The target is a DUF2857 domain-containing protein from Pseudomonadota, possibly a single domain of it: SLVGSVTVNREVLRRLLRQAQDVEKEIATVDRMLRLGASTEMVSRFYGLTHQEVALRREILGLPKRKGRHPVLDEKQDTELWRQWKAVTSSRNVDLEDETSILDAAMDLAEGMSLPLSVVWASIKSWVDQGLG

The starting binder is a nanobody, numbered sequentially along its chain: QVQLQESGGGVVGPGGSLRLACAFSGRISRINRIAWFRQTPGEERDFVAAIQRLLGTTSYGDFVEGRFTITRDNAKNTVNLQMNFLKPEDTADYYCAARRRGSNGEWEFYWGQGTQVTVSS

Predicted starting complex, target first:
Amino acid sequence: SLVGSVTVNREVLRRLLRQAQDVEKEIATVDRMLRLGASTEMVSRFYGLTHQEVALRREILGLPKRKGRHPVLDEKQDTELWRQWKAVTSSRNVDLEDETSILDAAMDLAEGMSLPLSVVWASIKSWVDQGLG
Amino acid sequence: QVQLQESGGGVVGPGGSLRLACAFSGRISRINRIAWFRQTPGEERDFVAAIQRLLGTTSYGDFVEGRFTITRDNAKNTVNLQMNFLKPEDTADYYCAARRRGSNGEWEFYWGQGTQVTVSS
Repeated sequence: SLVGSVTVNREVLRRLLRQAQDVEKEIATVDRMLRLGASTEMVSRFYGLTHQEVALRREILGLPKRKGRHPVLDEKQDTELWRQWKAVTSSRNVDLEDETSILDAAMDLAEGMSLPLSVVWASIKSWVDQGLG
Repeated sequence: QVQLQESGGGVVGPGGSLRLACAFSGRISRINRIAWFRQTPGEERDFVAAIQRLLGTTSYGDFVEGRFTITRDNAKNTVNLQMNFLKPEDTADYYCAARRRGSNGEWEFYWGQGTQVTVSS
């Protein structure tokens, strides 16, 4: 009956709302990456967005256009990033075979240290690829 | 695995309309783009339309000429293809395809079983 359909549809409605929230969470991650200074290459790697799509998203978010050479860490920043990365890998289960697990940690470190995510990511990936954990 | 299920195919007269749907399930996260392709016997699959799952940007094959519209419904995990002003040349099997960005940057590709569209006399 229509009454029965309405009652059963509460659970369908909750599932549909949760699925809509899942897409919003993925968009929020893209937005967070961009706000933290991810390169276009990073966003493309994780989400497959084209350069034009990333540029449009930066514009929507009011972020500055990227120009010039990429920043590099000075010696103190590099040493501190290494220390905090080791602390994170010692204190929680970061799956070094799963780049999305590494990305989550990288975003937290970039935010906490006020460093560009593109630089933080490059450093961490270099260390992981060399087996330095 | 991503599973794709097409529906909405059928028989229609010239100038008519049909609405195809593609429901996707399984590993939904990081599905990047959902697309429609079509194929007539003995020919290669032709690109019809695609939509970016997160941002909603769209693209169309040249032969579409504004007659088809691709849309998404993120709450239902579906993508729809509205086909208007259908011509006999649009007769084909229509396939939904999805590509997903793997956690280490690789592309994964998935295809549905297809749904037949016939535009006749």

The site comprises a target helix bearing Val23, Glu26 and Ile27, a helix end and loop running from Ser44 to Thr50, and the helical Glu53 beyond. The binder's CDR1 and CDR3 meet the loop region, while CDR2 reaches from Glu26 to Glu53. All structures and binding effects here are model predictions, and experiments might disagree.

Each mutant is compared with the parent sequence, the best design so far. Substituted residues always belong to the binder, and the partners they touch belong to the target.

What do S29A, N32S, L55K and G105S do together? Asn32 hydrogen-bonds to the backbone of Tyr47 and Gly48, Leu55 rests on Leu49 and Glu53, and Ser29 and Gly105 only graze the target.

Result: Predicted affinity is much lower, and no reliable pose emerges. Serine may be too short to reach the backbone, and lysine puts a charge beside nonpolar Leu49.

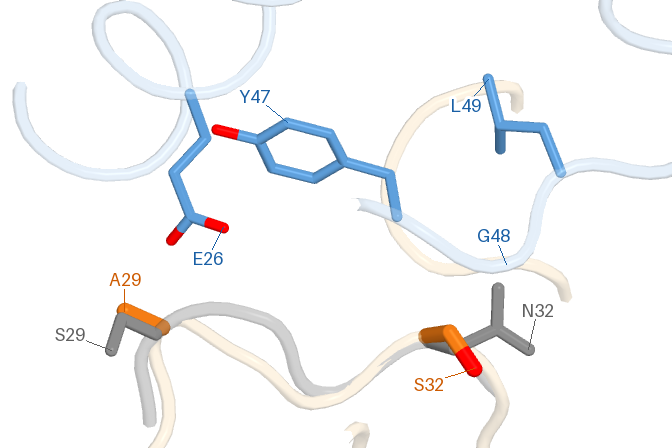
N32S and S29A are overlaid on the parent's pose near Glu26, Tyr47 and Gly48, with old side chains gray, new ones orange and target residues blue. Throughout, dashed lines are the polar contacts of just the one model drawn; the text counts only contacts that most of the models share.

How does S29P fare with W107Y? Ser29 in CDR1 brushes Glu26, and Trp107 in CDR3 lies against Gly48.

Result: The pair is predicted to be very damaging, leaving the binding mode uncertain. Proline may constrain CDR1, or tyrosine may cover too little of the backbone that Gly48 leaves exposed.

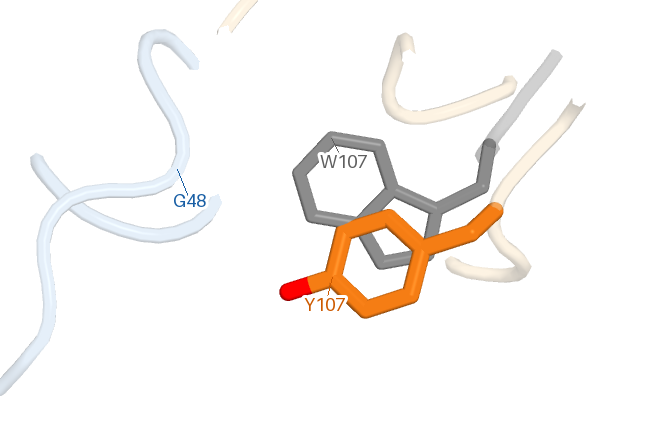
W107Y is shown beside the target's Gly48.

What happens with L54Y and R101E? Leu54 sits on Glu26 and Ile27. Arg101 hydrogen-bonds to the backbone of Ser44 and Arg45 and lies along Arg45, Phe46 and Tyr47.

Result: The mutant underperforms badly in silico and has no dependable pose. Glutamate cannot donate hydrogen bonds to backbone carbonyls, and tyrosine may crowd the helix.

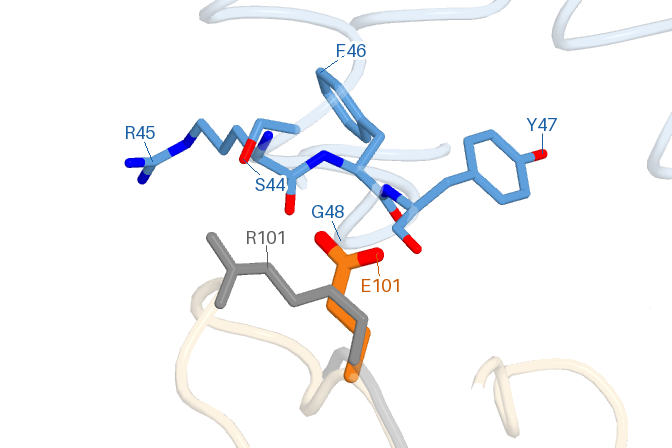
R101E is overlaid on the parent's pose near the target's Ser44, Arg45 and Tyr47.

What is the effect of R33V, L54H, S103N and G105P? Arg33 forms a salt bridge with Glu53, Leu54 contacts Glu26 and Ile27, and Ser103 and Gly105 make only glancing contact.

Result: These substitutions are predicted to weaken binding greatly, and the binder cannot be placed with confidence. Valine cannot form the salt bridge, one plausible cause among several.

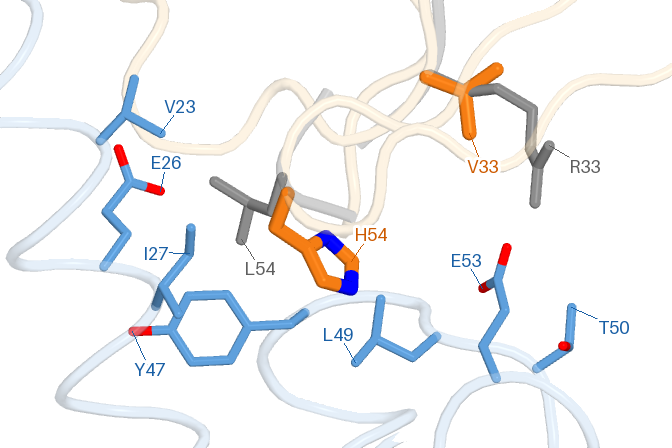
L54H and R33V are overlaid on the parent's pose near the target's Glu26, Ile27 and Glu53.

How do R30G and W107F behave? Arg30 leans on Tyr47 and hydrogen-bonds to Glu26 through its own backbone, while Trp107 covers Gly48.

Result: Predicted affinity is far lower, with no trustworthy pose. Both substitutions remove packing surface, and glycine may also loosen CDR1.

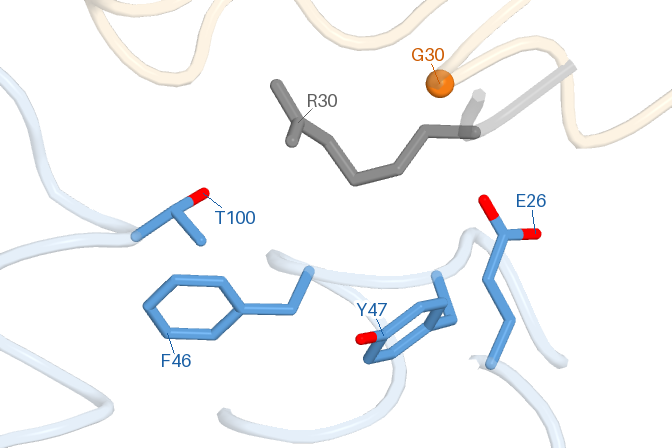
R30G is shown with the target's Glu26, Phe46 and Tyr47.

What if R30G and W107F come with Q52L and L54I? Besides Arg30 on Tyr47 and Trp107 on Gly48, this involves Gln52, which skims Leu49 and Glu53, and Leu54, on Glu26 and Ile27.

Result: The combination is predicted to be severely damaging, and the pose stays unresolved. R30G and W107F fare badly already, so little can be said about the CDR2 substitutions.

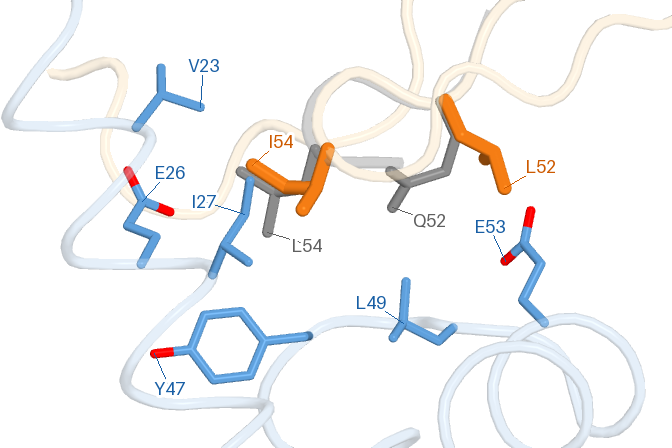
L54I and Q52L are overlaid on the parent's pose near the target's Ile27, Leu49 and Glu53.

What follows from S29R, L55F, E108Y and F109W? Ser29 grazes Glu26, Leu55 lies on Leu49 and Glu53, and Glu108 and Phe109 have no lasting target contact.

Result: The mutant strongly outperforms in silico and becomes the parent sequence, with all four substitutions retained. Phe55 nestles against Ile27, Val30, Leu49 and Arg57, a largely nonpolar patch that suits an aromatic ring. Arg29 still only grazes Glu26, and Tyr108 and Trp109 make no steady contact. The pose shifts: the binder's Arg33 gains a hydrogen bond to the Gly48 backbone and its framework reaches Arg15, while its Arg30 lets go of Glu26 and Tyr47. Phe55 is the likeliest contributor, though it is not tested alone.

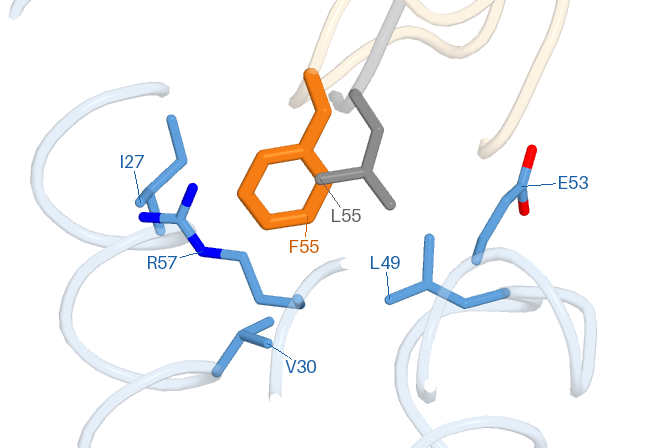
L55F is shown among the target's Ile27, Val30, Leu49 and Arg57.

How does the new parent respond to R29A, N32I, R53N and L54A? Arg29 brushes Glu26, Asn32 hydrogen-bonds to the Gly48 backbone, Arg53 forms a salt bridge with Glu26, and Leu54 touches Val23, Glu26 and Tyr47.

Result: Predicted affinity is much lower, and no convincing pose is found. Losing a side-chain hydrogen bond, a positive charge and nonpolar bulk at once probably leaves too little to hold the binder.

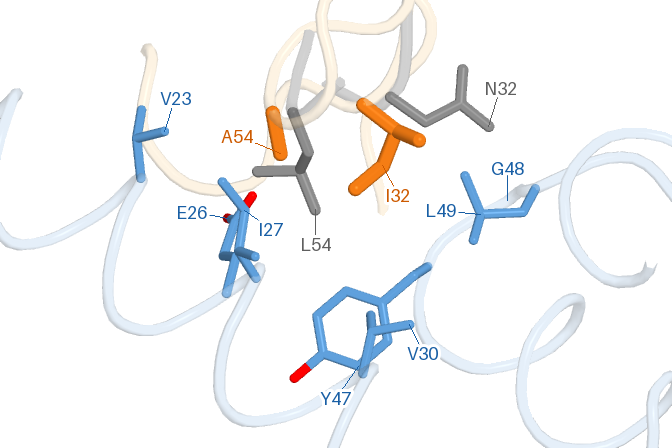
L54A and N32I are shown near the target's Val23, Glu26, Tyr47 and Gly48.

What do R53M and W107S do? Arg53 pairs with Glu26. Trp107 now hydrogen-bonds to the backbone of Ser44 and Arg45 and rests on Tyr47 and Gly48.

Result: They are predicted to weaken binding sharply. Neither Met53 nor Ser107 keeps a steady contact, and new contacts from the binder's Asn32, Gln52 and Leu54 do not compensate. Methionine lacks the charge and serine the reach, so two anchors are probably lost together.

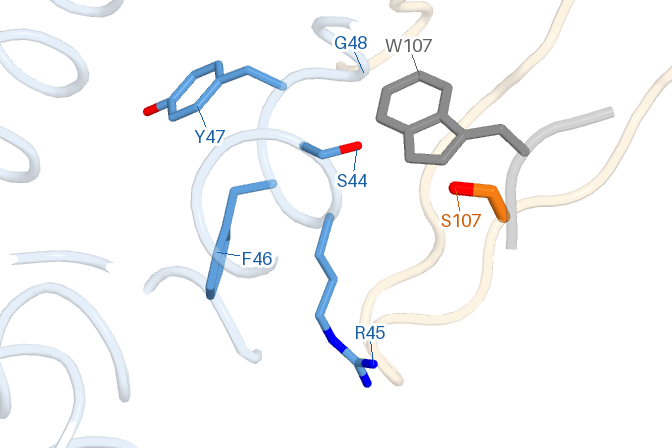
W107S is shown beside the target's Ser44, Arg45, Tyr47 and Gly48.

How do Q52N and L54I, both in CDR2, fare? Gln52 lies against Leu49, and Leu54 against Val23, Glu26 and Tyr47.

Result: This mutant underperforms by a wide margin in silico, without a reliable pose. Asparagine is shorter and isoleucine branches nearer the backbone, so the loop may need a close fit that even similar residues disturb.

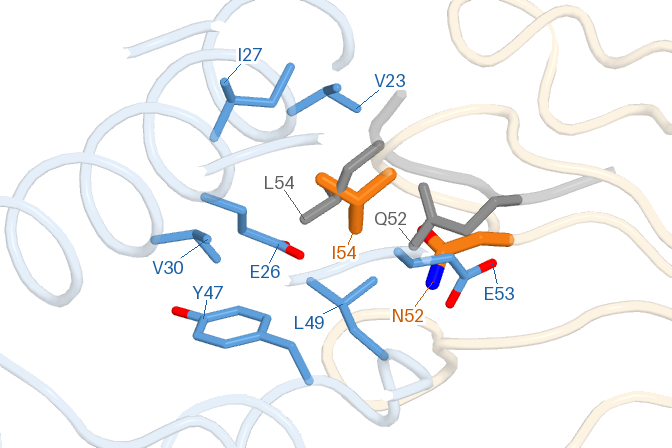
L54I and Q52N are shown near the target's Val23, Glu26, Tyr47 and Leu49.

What happens with R29Y and R53E? Both arginines face Glu26, Arg29 loosely and Arg53 in a salt bridge.

Result: Predicted affinity is lower. Tyr29 stays marginal, and the new glutamate finds no steady partner, plausibly because the target's Glu26 repels it. The binder's Leu54 trades Tyr47 for Ile27, and its Phe55 loses Val30.

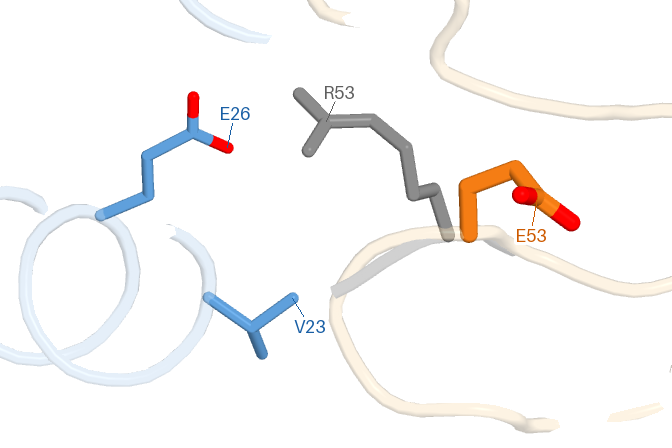
R53E is shown with the target's Val23 and Glu26.

What is the effect of N32H, R33H, L54P and G105S? Asn32 and Arg33 hydrogen-bond to the Gly48 backbone, and Arg33 also pairs with Glu53. Leu54 contacts Val23, Glu26 and Tyr47, and Gly105 skims Arg45.

Result: The set is predicted to be highly damaging, and the model cannot settle on a pose. Mostly neutral histidine is a poor stand-in for arginine, and proline may distort CDR2.

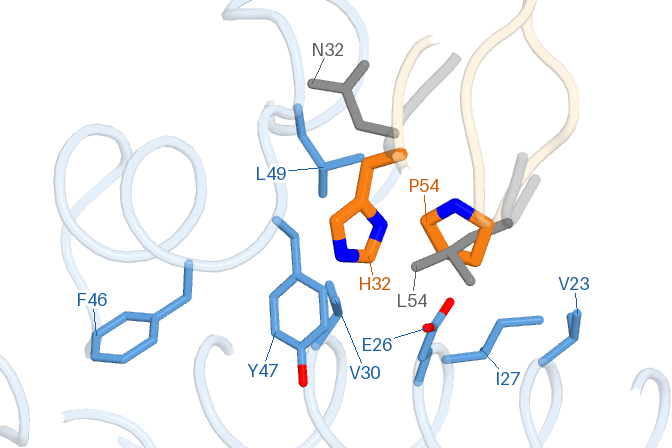
L54P and N32H are shown near the target's Val23, Glu26, Tyr47 and Leu49.

How do T57H and R101K behave? Thr57 hydrogen-bonds to Glu53. Arg101 pairs with Glu99 and hydrogen-bonds to the backbone of Arg45, close to that residue's own positive charge.

Result: The pair is predicted to strengthen binding, and both substitutions join the parent sequence. His57 has no steady contact, but Lys101 forms a salt bridge with Glu41, hydrogen-bonds to Ser44 and packs against Ser44 and Arg45. The pose shifts, bringing the binder's Arg29 onto Phe46 and Tyr47, while its Arg33 releases Gly48. Better placement of positive charge may explain the gain, although neither substitution is isolated.

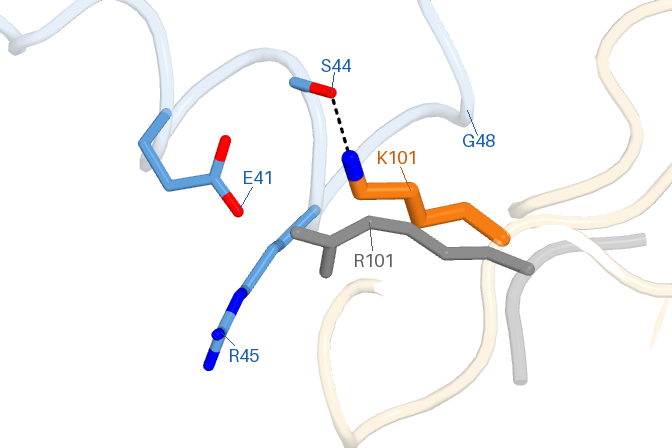
R101K is shown near the target's Glu41, Ser44 and Arg45, with the old binder overlaid on the new pose.

What follows from R30M and L54I? Arg30 now forms a salt bridge with Glu99 and hydrogen-bonds to the Arg45 backbone. Leu54 rests on Val23, Glu26 and Ile27.

Result: The mutant underperforms in silico. Met30 merely brushes the stretch from Arg45 to Gly48, and Ile54 packs against Ile27 and Tyr47 instead. The lost polar bonds are a likely cost, and the altered packing may add to it.

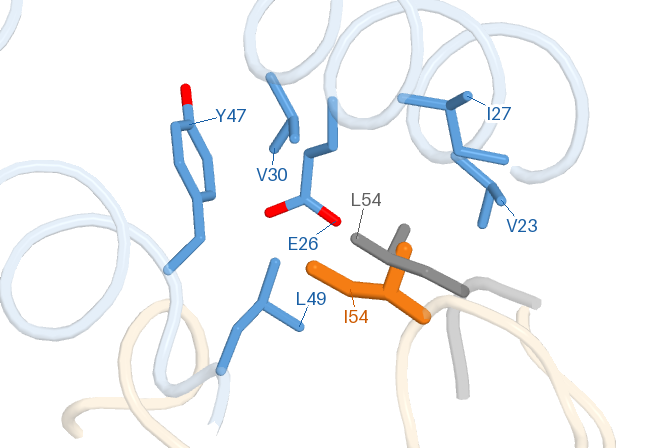
L54I is shown among the target's Val23, Glu26, Ile27 and Tyr47.

What do R29S, R30G, F55L and W107Y do? Both arginines pair with Glu99, and Arg29 also lies on Phe46, Tyr47 and Thr100. Phe55 contacts Ile27, Leu49 and Arg57, while Trp107 spans Gly48 to Thr50.

Result: Predicted affinity is far lower, with no credible pose. Every side chain shrinks, which probably strips charge pairing and packing from all three CDRs.

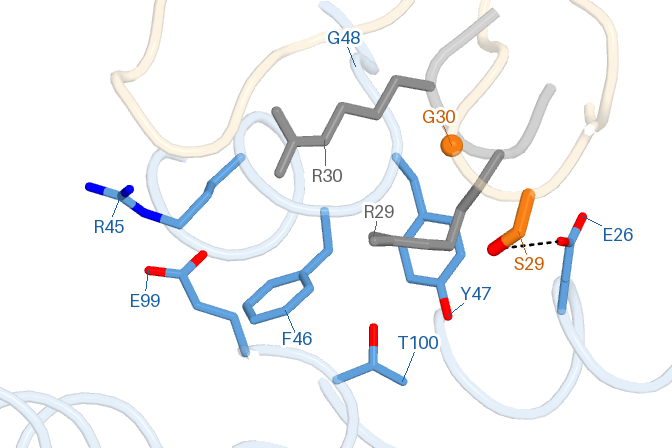
R29S and R30G are shown near the target's Arg45, Phe46, Tyr47 and Glu99.

How does K101R fare with G105Y? Lys101 bonds to Glu41 and Ser44 and packs against Ser44 and Arg45. Gly105 grazes Glu41 and Arg45.

Result: The pair is predicted to weaken binding. Arg101 keeps the salt bridge and hydrogen bond but loses the packing, while Tyr105 settles on Glu41 and Arg45. The contacts do not clearly explain the loss, though CDR3 may need glycine's flexibility.

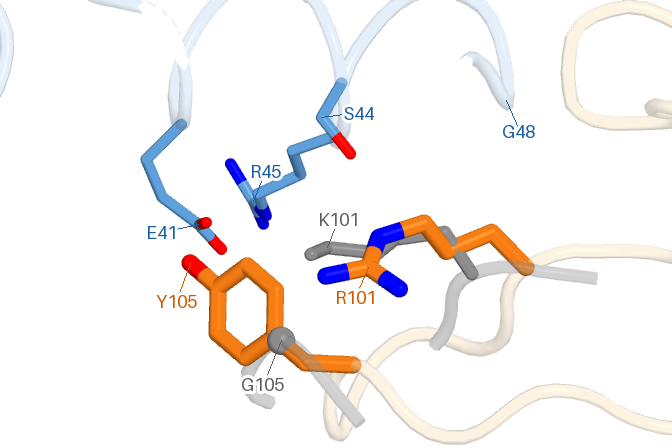
K101R and G105Y are shown with the target's Glu41, Ser44 and Arg45.

What happens with N32T, Q52N, F55Y and N104E? Asn32 hydrogen-bonds to Glu53 and the Gly48 backbone, and Gln52 leans on Glu53. Phe55 sits against Ile27, Leu49 and Arg57, and Asn104 brushes Arg45.

Result: The mutant is predicted to be very damaging to binding, and its placement is uncertain. Threonine may not reproduce asparagine's bonds, and tyrosine may push a hydroxyl into nonpolar surroundings.

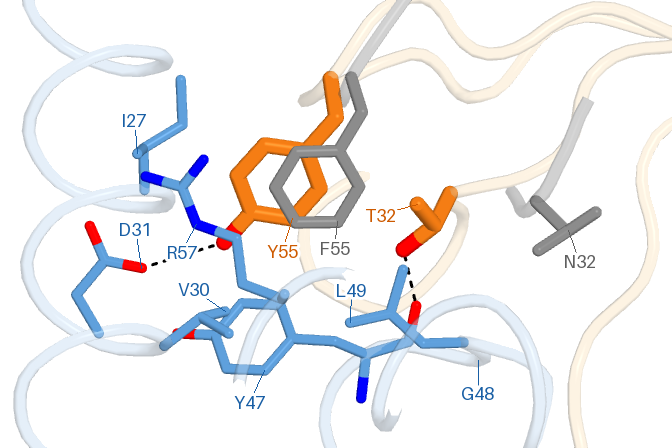
F55Y and N32T are shown near the target's Ile27, Gly48, Leu49 and Arg57.

What is the effect of R29I, K101Y, S103Q and W107T? Arg29 pairs with Glu99 and Lys101 with Glu41. Ser103 skims Arg45, and Trp107 covers Gly48, Leu49 and Thr50.

Result: Predicted affinity is much lower, and no dependable pose remains. The likely cause is the joint loss of positive charges and the broad tryptophan ring.

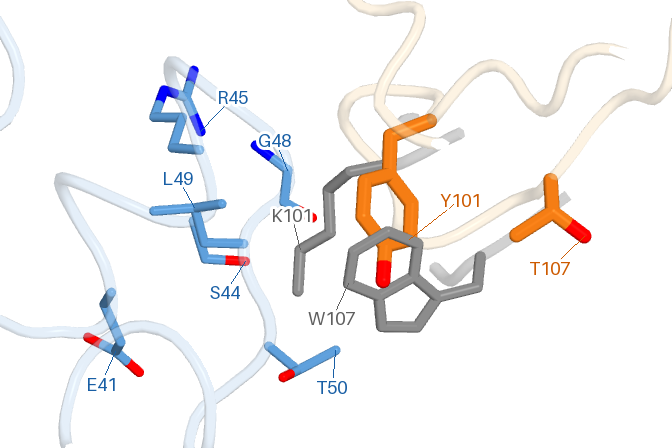
K101Y and W107T are shown near the target's Glu41, Ser44, Gly48 and Thr50.

The best design overall carries S29R, L55F, T57H, R101K, E108Y and F109W. It far outperforms the starting nanobody in silico and has a confidently modelled interface: QVQLQESGGGVVGPGGSLRLACAFSGRIRRINRIAWFRQTPGEERDFVAAIQRLFGHTSYGDFVEGRFTITRDNAKNTVNLQMNFLKPEDTADYYCAARRKGSNGEWYWYWGQGTQVTVSS

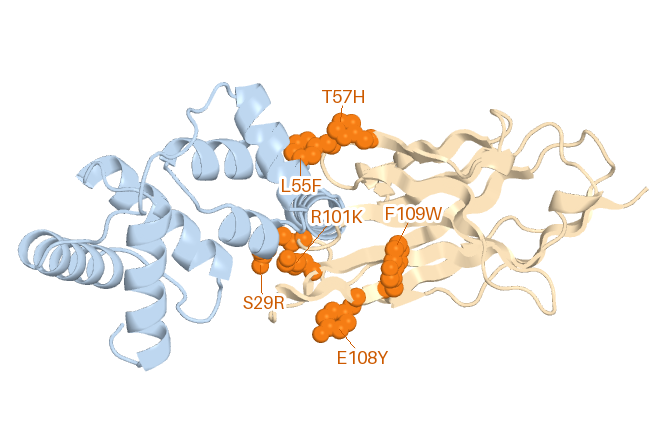
The final complex shows the target in pale blue, the binder in pale orange and the side chains that differ from the start as orange spheres.

For this target, the predictions favor positive side chains facing its glutamates: the binder's Arg29 and Arg30 at Glu99, Arg33 at Glu53, Arg53 at Glu26, and Lys101 at Glu41. They also favor close nonpolar packing, with the binder's Leu54 on Val23 and Ile27, Phe55 between Ile27, Leu49 and Arg57, and Trp107 across the loop from Gly48 to Thr50. The binder's Asn32 supplies a small amide for the Gly48 backbone and Glu53, and its framework residues Asn74 and Asn77 hold Gln21.

The predictions argue against removing or reversing those charges, shrinking Trp107, or replacing Leu54, even with isoleucine. Because every mutant combines substitutions, these preferences are inferences from recurring patterns and modelled contacts.